Side-chain swaps in a minibinder against axonemal dynein light chain 1

A tryptophan in a β-strand is the landmark of this site on axonemal dynein light chain 1, the target of an 85-residue minibinder. Every structure and outcome below is a computational prediction, and nothing was measured.

Target sequence: MAEATTIKGALARGEEKTGQKPSEARAIRLYAQIPPVEKMDASLSTLSNCEKLSLTTNCIEKTANLNDLKTLRILSLGRNNTNNLNELEVVGDTLEELWIPYNFTEKLKGTHVMKKLKILYMSNNLVKDG

Starting binder: GKIILEAIRLALGIYIFSNGGQEIIVVASKDEDEAWEMSTEEKYEKAKKLHKSPPITYEFDNEDDMYDFIAGLMEKEEEALEELQ

Here is the predicted structure of the unmutated complex.
């Protein structure tokens, strides 16, 4: 069975390639990993300066480990397997853009607590077919 | 109580939705790369300058129904965008 890419491993590879530490990066793009990321692991908590985070086109089912991303303004979770976005409330004070197209859950409520949200990217959600 | 949603279509695949004073631009988009480098403020202001349809007001019994409506509306926009090219 092929092992899923971990966020910790992907961040380490990015650091080797660019020389930039994840904790210092303002933008992190981990979309379309091969093999896909399945879990939002605790290494996300090291992204203390991250303003833009993309995990688009992976196989993530549960959002987690976002509460330490105090500077997060843009989050992309498009084309994943998420059905619950409750953890997004923890970044609601800073989030300005949310990308959640494709196979999205019915759990869009809570976006109204994101007082700074200006742009929402979405399409092909499952909730309307219900 | 009823939830009130005002919708304004700015362009194919782009709407402004307003609920209780908060205004959010919703975009049917699949291409993150084109938007990644532009700031949120630049995207917001650029979209606000687009041609606007007259606003339409909708009512819902709860937030879940409102979000379902928004999602369905944007899915139709995406279908139209794909068929355009």
């Amino acid at each position: 069975m092929a092992e899923a890419t971990t966020i910790k491993g992907a961040l380490a590879r990015g650091e080797e390639k660019t020389g930039q530490k994840p904790s210092e990066a303002r933008a992190i793009r981990l979309y379309a990993q091969i093999p896909p990321v399945e879990k939002m692991d605790a290494s996300l908590s090291t992204l203390s300066n991250c303003e833009k985070l993309s995990l688009t086109t992976n196989c993530i089912e549960k959002t987690a480990n976002l509460n330490d991303l105090k500077t997060l303004r843009i989050l992309s979770l498009g084309r994943n397997n998420t059905n619950n976005l409750n953890e997004l409330e923890v970044v609601g004070d800073t989030l300005e853009e949310l990308w959640i197209p494709y196979n999205f859950t019915e759990k869009l409520k809570g976006t109204h607590v994101m007082k700074k949200l200006k742009i929402l990217y979405m399409s092909n959600n499952l909730v309307k077919d219900g | 109580g009823k939830i009130i949603l005002e919708a304004i279509r700015l362009a194919l695949g782009i709407y402004i939705f307003s609920n209780g004073g908060q205004e959010i631009i919703v975009v049917a988009s699949k291409d993150e790369d084109e938007a990644w480098e532009m700031s949120t403020e630049e995207k917001y202001e650029k979209a606000k300058k687009l041609h606007k349809s007259p606003p339409i007001t909708y009512e819902f019994d709860n937030e879940d129904d409102m979000y379902d409506f928004i999602a369905g509306l944007m899915e139709k926009e995406e279908e139209a965008l794909e068929e355009l090219q």

Initially, the binder's third strand pairs with the target's Lys118, Leu120 and Met122. Its first helix covers the target's Trp99, its second meets Glu97 and Lys118, and its third reaches Leu108. All swaps are in the binder, and each variant is built on and compared with the current lead, beginning with the starting design.

(1) Glu23 to Ala with Tyr44 to His is expected to hurt, and the lead stays. His44, in the second helix, rests against the target's Lys118 as tyrosine did, while strand position 23 loses only a glancing contact with that lysine. These small differences leave the setback unexplained.

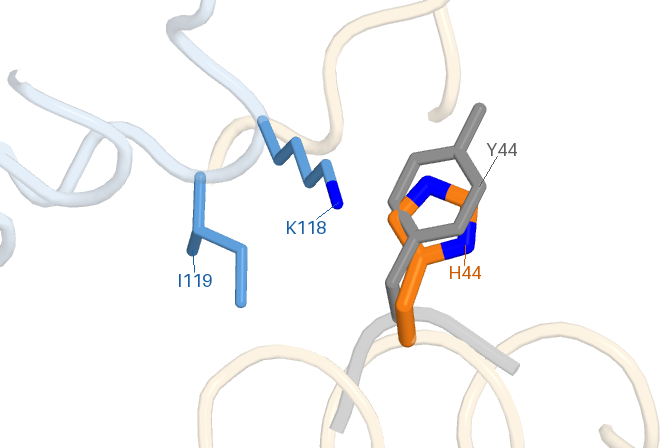
Tyr44 to His beside target Lys118 and Ile119, with the old side chain gray, the new one orange and target residues blue. Here and below, any dashes link polar atoms that lie close in one sampled model; the discussion ignores those that don't recur across predictions.

(2) Lys30 to Glu and Lys43 to Arg leave the modelled interface about level, and neither is kept. In the loop after the strand, Glu30 reaches the target's Trp99 and Tyr121. Arg43 preserves the salt bridge to target Glu97, trading contact with Ile119 for a hydrogen bond to Tyr121.

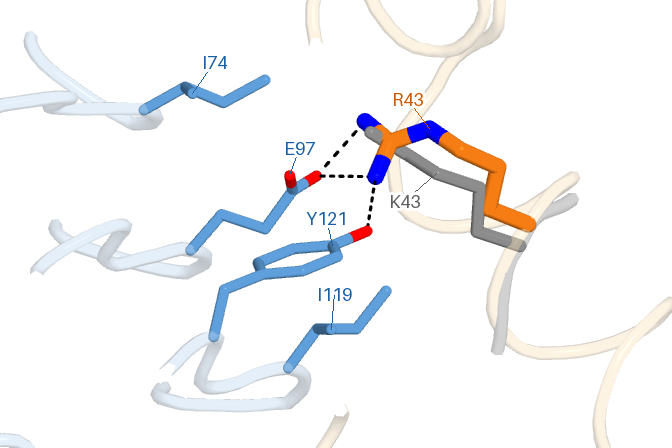
Lys43 to Arg with target Glu97, Ile119 and Tyr121.

(3) With Glu37 to Asp, Asp68 to Asn and Ile70 to Glu, the prediction hardly moves, so the lead stands. Positions 37 and 68 only graze the target. Glu70, in the third helix, adds a hydrogen bond to target His112 without evident net benefit.

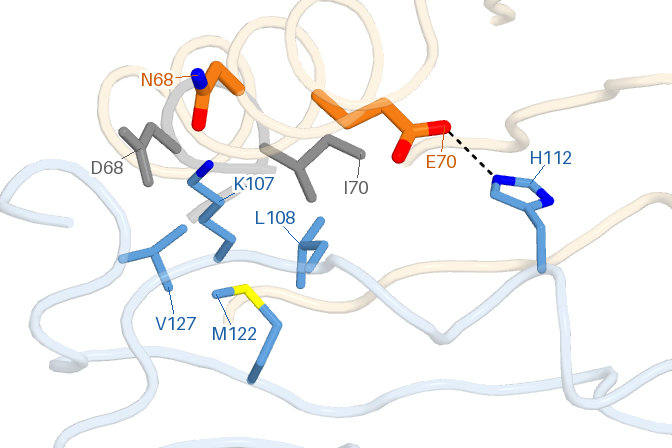
Ile70 to Glu and Asp68 to Asn near target Lys107 and His112.

(4) Lys30 to Val with Tyr67 to Phe is predicted to stabilize the complex, and this becomes the lead. Lys30 only brushed the target's Tyr102, whereas valine sits against Tyr121, plausibly a good nonpolar match for that ring. Phe67 retains tyrosine's contacts with target Leu108 and Lys109. Neither swap can be credited separately.

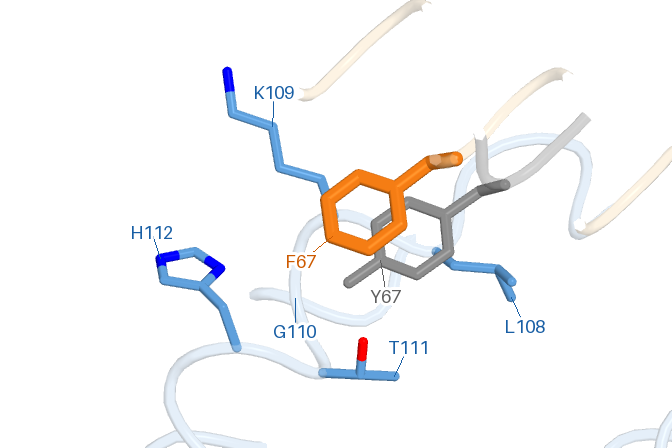
Tyr67 to Phe beside target Leu108 and Lys109.

(5) Glu41 to Tyr and Lys43 to Gly are expected to hurt badly and are dropped. No reliable bound arrangement emerges. Tyrosine would relieve a like-charge approach to the target's Glu96, but glycine removes the salt bridge to Glu97 and the contact with Ile119, and may loosen the second helix.

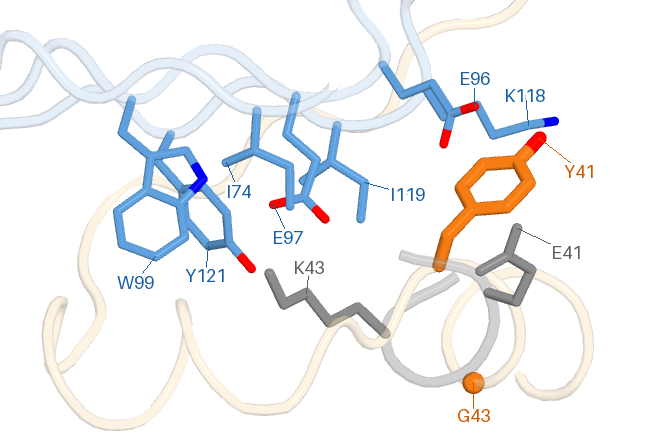
Lys43 to Gly and Glu41 to Tyr, overlaid on the earlier pose, near target Glu96, Glu97 and Ile119.

(6) After Glu23 to Gln, Val27 to Leu and Thr40 to Asn, the modelled interface deteriorates sharply, and the lead is retained. The binder cannot be placed with confidence. Val27 had paired with the target's Leu120 and Met122, and Thr40 had hydrogen-bonded to Arg73 and Glu97. Longer side chains may fit these positions poorly.

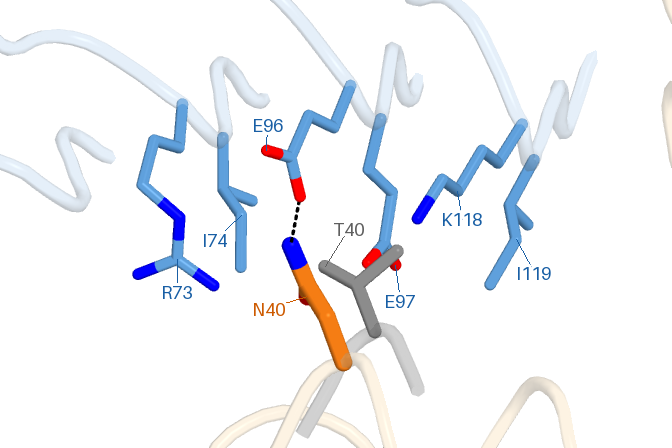
Thr40 to Asn near target Arg73, Glu97 and Lys118.

(7) Phe67 to Tyr, Glu75 to Lys and Glu82 to Leu make little predicted difference and are not adopted. Tyr67 keeps the target's Leu108 and Lys109 and adds His112, while the other two positions remain peripheral. Either aromatic ring seems acceptable in this setting.

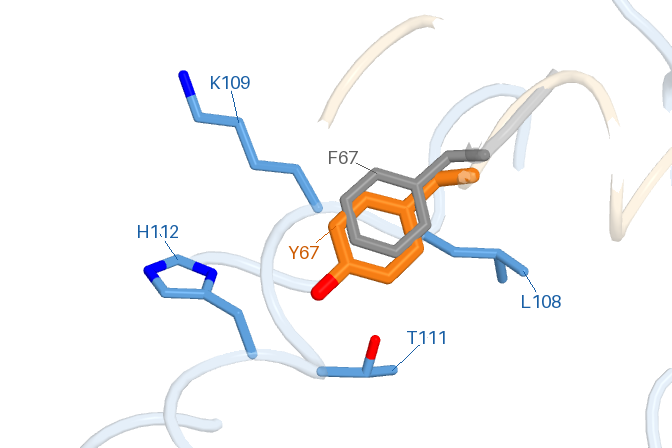
Phe67 to Tyr with target Leu108, Lys109 and His112.

(8) Ile25 to Thr, Ala28 to Thr and Glu32 to Tyr are predicted to destabilize the complex greatly, and are discarded. Both threonines preserve the earlier contacts. In the first helix, Tyr32 lies against the target's Trp99, Pro101 and Tyr121 but gives up hydrogen bonds to Thr56 and Ser76. Those hydroxyls may be better served by a carboxylate.

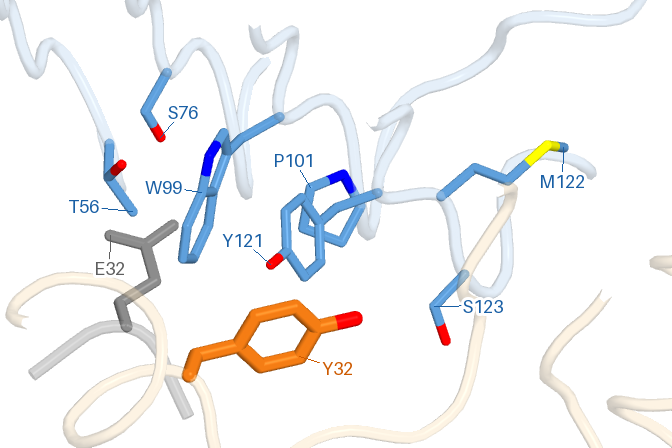
Glu32 to Tyr among target Thr56, Ser76, Trp99 and Tyr121.

(9) The modelled interface deteriorates with Asp33 to Thr and Trp36 to Phe, so the lead holds. Thr33 loses the salt bridge to target Arg29, although the binder's Glu37 forms one instead. Phe36 gains the target's Ile74 but no longer reaches Ile28 or Trp99, suggesting that the larger indole spans this surface better.

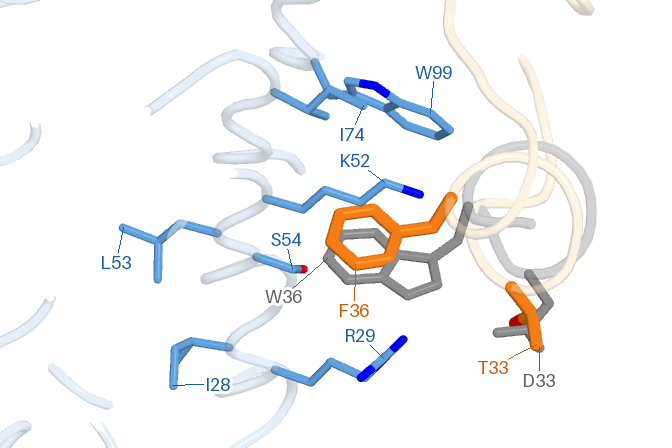
Trp36 to Phe and Asp33 to Thr with target Ile28, Arg29 and Trp99.

(10) Tyr44 to Glu with Asp68 to Ala is expected to help, and both carry forward. Glu44 still lies along the target's Lys118, where negative charge could be welcome, although no salt bridge appears. Ala68 withdraws an acid from the vicinity of target Glu106 and Lys107. Either swap could contribute.

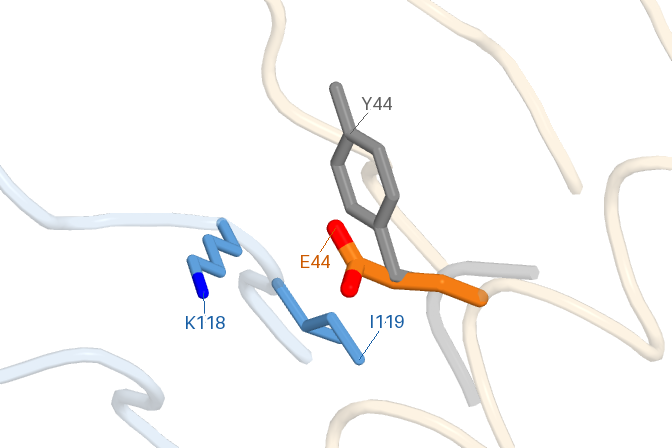
Tyr44 to Glu beside target Lys118 and Ile119.

(11) On combining Ser18 to Glu, Glu75 to Asp and Glu83 to Lys, the modelled interface improves, giving a new lead. Glu75 had no lasting contact, but the shorter Asp75 hydrogen-bonds to the backbone of target Asn124. Positions 18 and 83 stay unengaged, though indirect effects are possible. Elsewhere, the binder's Val30 gains target Trp99, and its Asp64 gains Lys107.

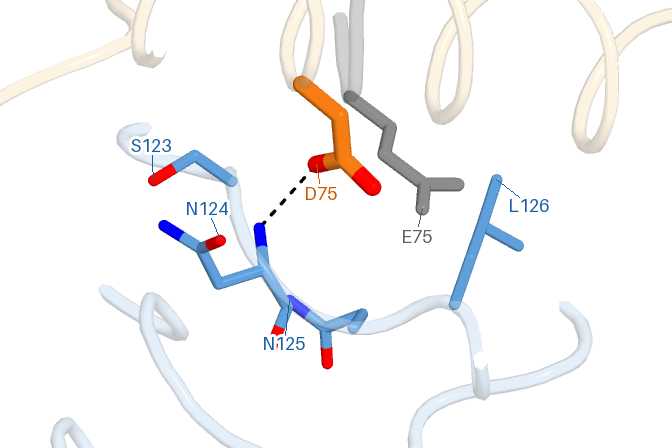
Glu75 to Asp beside target Ser123 and Asn124.

(12) Ile24 to Lys and Phe67 to Met bring a large predicted destabilization and are rejected. In the strand, Lys24 keeps the target's Leu117 but loses Ile119. Phe67 had by now spread across target Thr105 through Leu108 and Met122, of which methionine retains only Leu108. Poorer nonpolar coverage at both positions is a plausible cause.

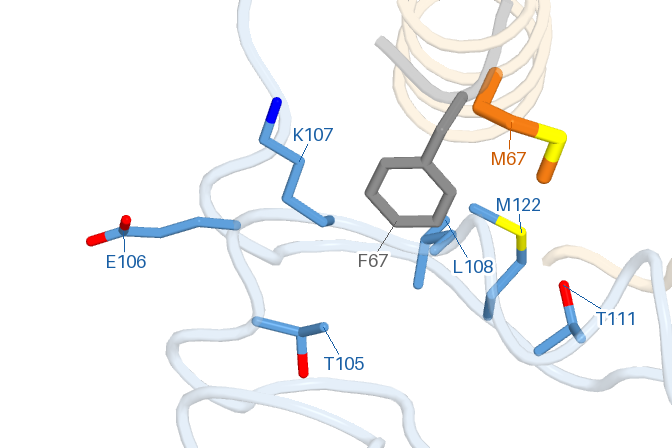
Phe67 to Met with target Thr105, Lys107, Leu108 and Met122.

(13) Glu32 to Asp, Asp64 to Gly and Asp75 to Glu are expected to hurt, leaving the lead unchanged. Asp32, apparently too short for the target's Thr56 and Ser76, pairs with Arg29 instead. Gly64 forfeits the salt bridge to target Lys107, and Glu75 shifts the backbone hydrogen bond from Asn124 to Asn125.

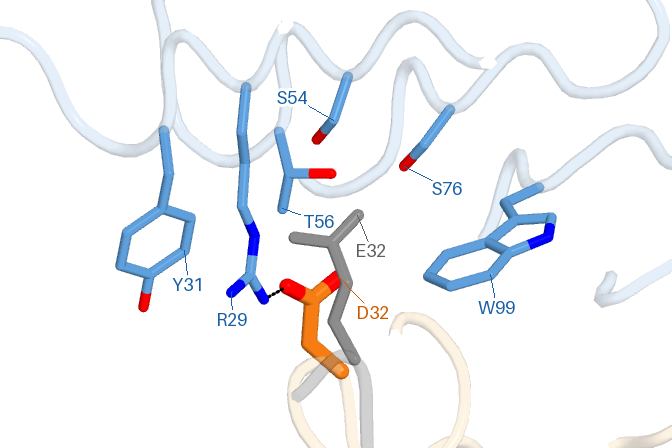
Glu32 to Asp with target Arg29, Thr56 and Ser76.

(14) With Gln22 to Lys, Ser29 to Pro and Phe67 to Tyr, the modelled interface deteriorates markedly, and none is kept. Lys22 adds a bond to the target's Lys115 backbone, and Pro29 meets Pro101, Tyr121 and Met122. However, the binder's Ala28 loses its backbone bond to target Ser123, and position 67 retreats to Leu108 and Lys109. Tyrosine was tolerated in variant 7, so it may not be responsible.

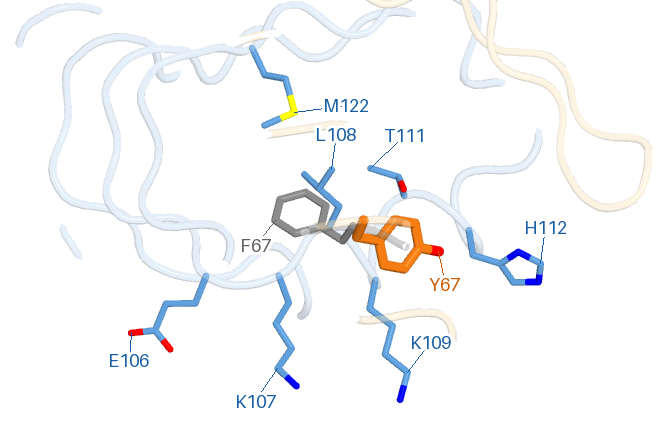
Phe67 to Tyr near target Leu108, Lys109 and Met122.

(15) Ile25 to Leu, Glu32 to Arg and Asp75 to Gly are predicted to destabilize the complex severely, so the lead remains. Leu25 maintains strand pairing, but Gly75 loses the target's Asn124. Arg32 abandons target Thr56 and Ser76 and merely skims Trp99, possibly repelled by nearby Arg29.

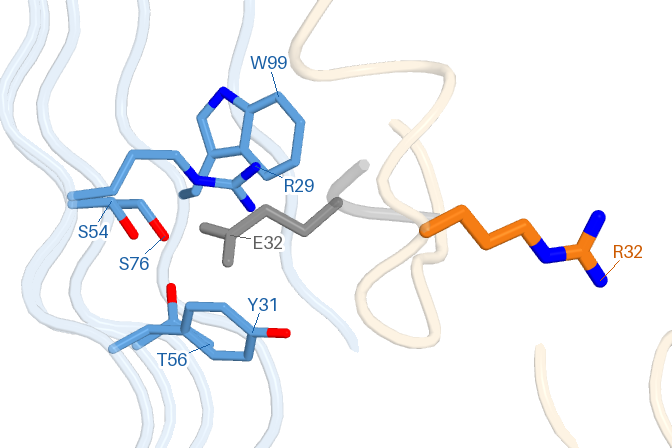
Glu32 to Arg with target Arg29, Thr56, Ser76 and Trp99.

(16) Gln22 to Lys, Ile25 to Leu and Val26 to Ile are expected to hurt considerably and are set aside. Lys22 still bonds to the target's Met114 backbone, while Leu25 adds contact with Ile119 and Ile26 with Met122. Yet the binder's Val27 loses its backbone pairing with target Met122, so the reshaped strand may sit less well.

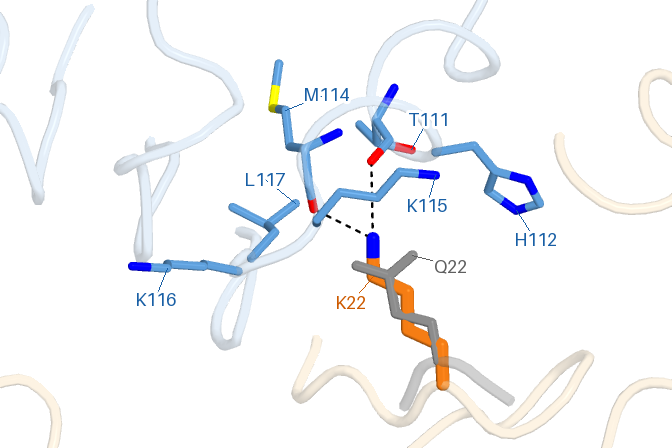
Gln22 to Lys near target Met114, Lys115 and Lys116.

(17) For Val27 to Pro, Lys43 to Asp and Glu44 to Gln, the predicted loss of stability is severe, and the lead stays. No dependable pose is found. Proline lacks the amide hydrogen that strand pairing requires, Asp43 would confront the target's Glu97 with like charge, and Gln44 removes an acid beside Lys118.

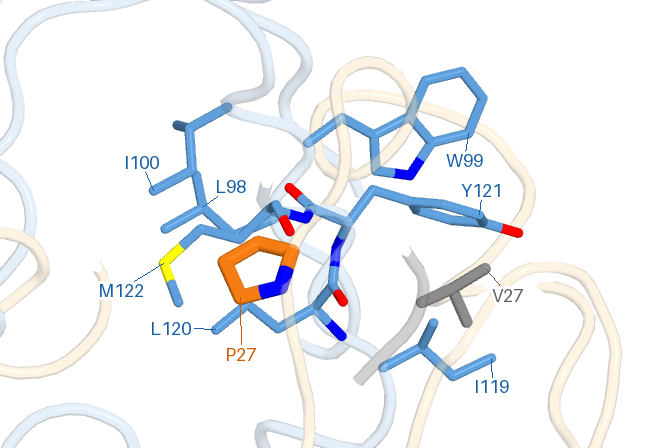
Val27 to Pro, overlaid on the earlier pose, beside target Leu120, Tyr121 and Met122.

(18) Gln22 to Lys, Ser29 to Pro and Gly72 to Ala make the modelled interface deteriorate and are not retained. Lys22 bonds to the target's backbone at Met114, Lys115 and Leu117, while Ala72 loses a faint contact with Leu126. Pro29 meets target Pro101, but as in variant 14, the binder's Ala28 releases Ser123 and its Val30 leaves Trp99. Proline may distort this loop.

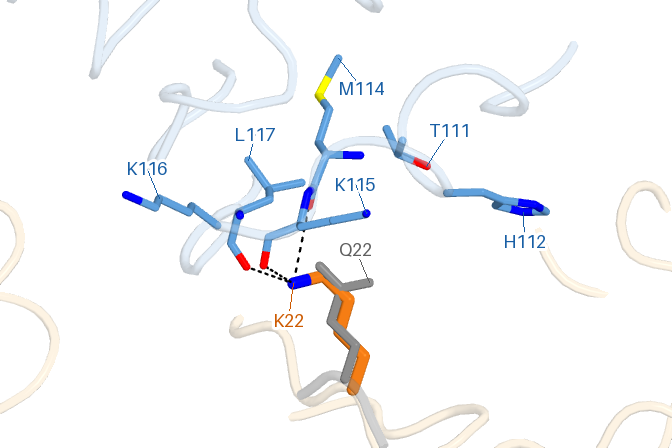
Gln22 to Lys with target Met114, Lys115 and Leu117.

The best design is variant 11, whose confidently modelled interface is predicted to be far better than the starting one. It carries Glu18, Val30, Glu44, Phe67, Ala68, Asp75 and Lys83.

Final binder: GKIILEAIRLALGIYIFENGGQEIIVVASVDEDEAWEMSTEEKEEKAKKLHKSPPITYEFDNEDDMFAFIAGLMDKEEEALEKLQ

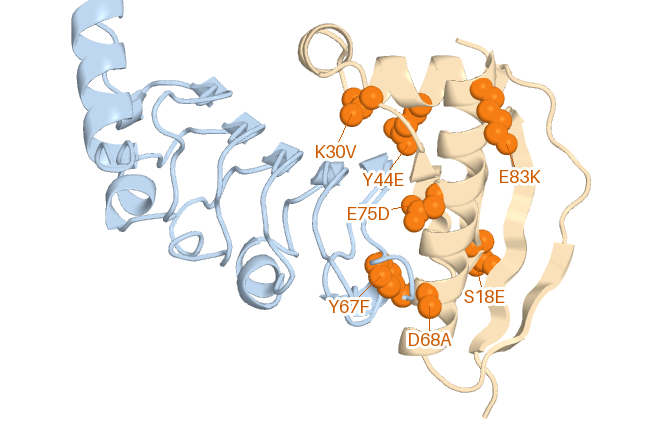
The final complex, with the target pale blue, the binder pale orange and side chains that differ from the start as orange spheres.

Because swaps came in groups, individual preferences remain inferences. The predictions favor a β-branched, nonpolar binder strand at positions 24 to 27, paired with the target's Lys118 to Met122 and followed by Val30 against Trp99 and Tyr121. In the first helix they favor Glu32 for the target's Thr56 and Ser76, Asp33 for Arg29, and the broad ring of Trp36. The second helix appears to need Thr40 and a positive residue at 43 facing target Glu97, with Glu44 suiting Lys118. In the third, they favor an aromatic residue at 67 over target Leu108, Asp64 by Lys107 and Asp75 by Asn124.

The predictions argue against proline at binder positions 27 or 29, leucine or threonine at 25, replacing Glu32 and removing the positive charge at 43. They also disfavor lysine at 22, which borders the target's own Lys115 and Lys116 and appears only in poorer variants, even when it adds hydrogen bonds.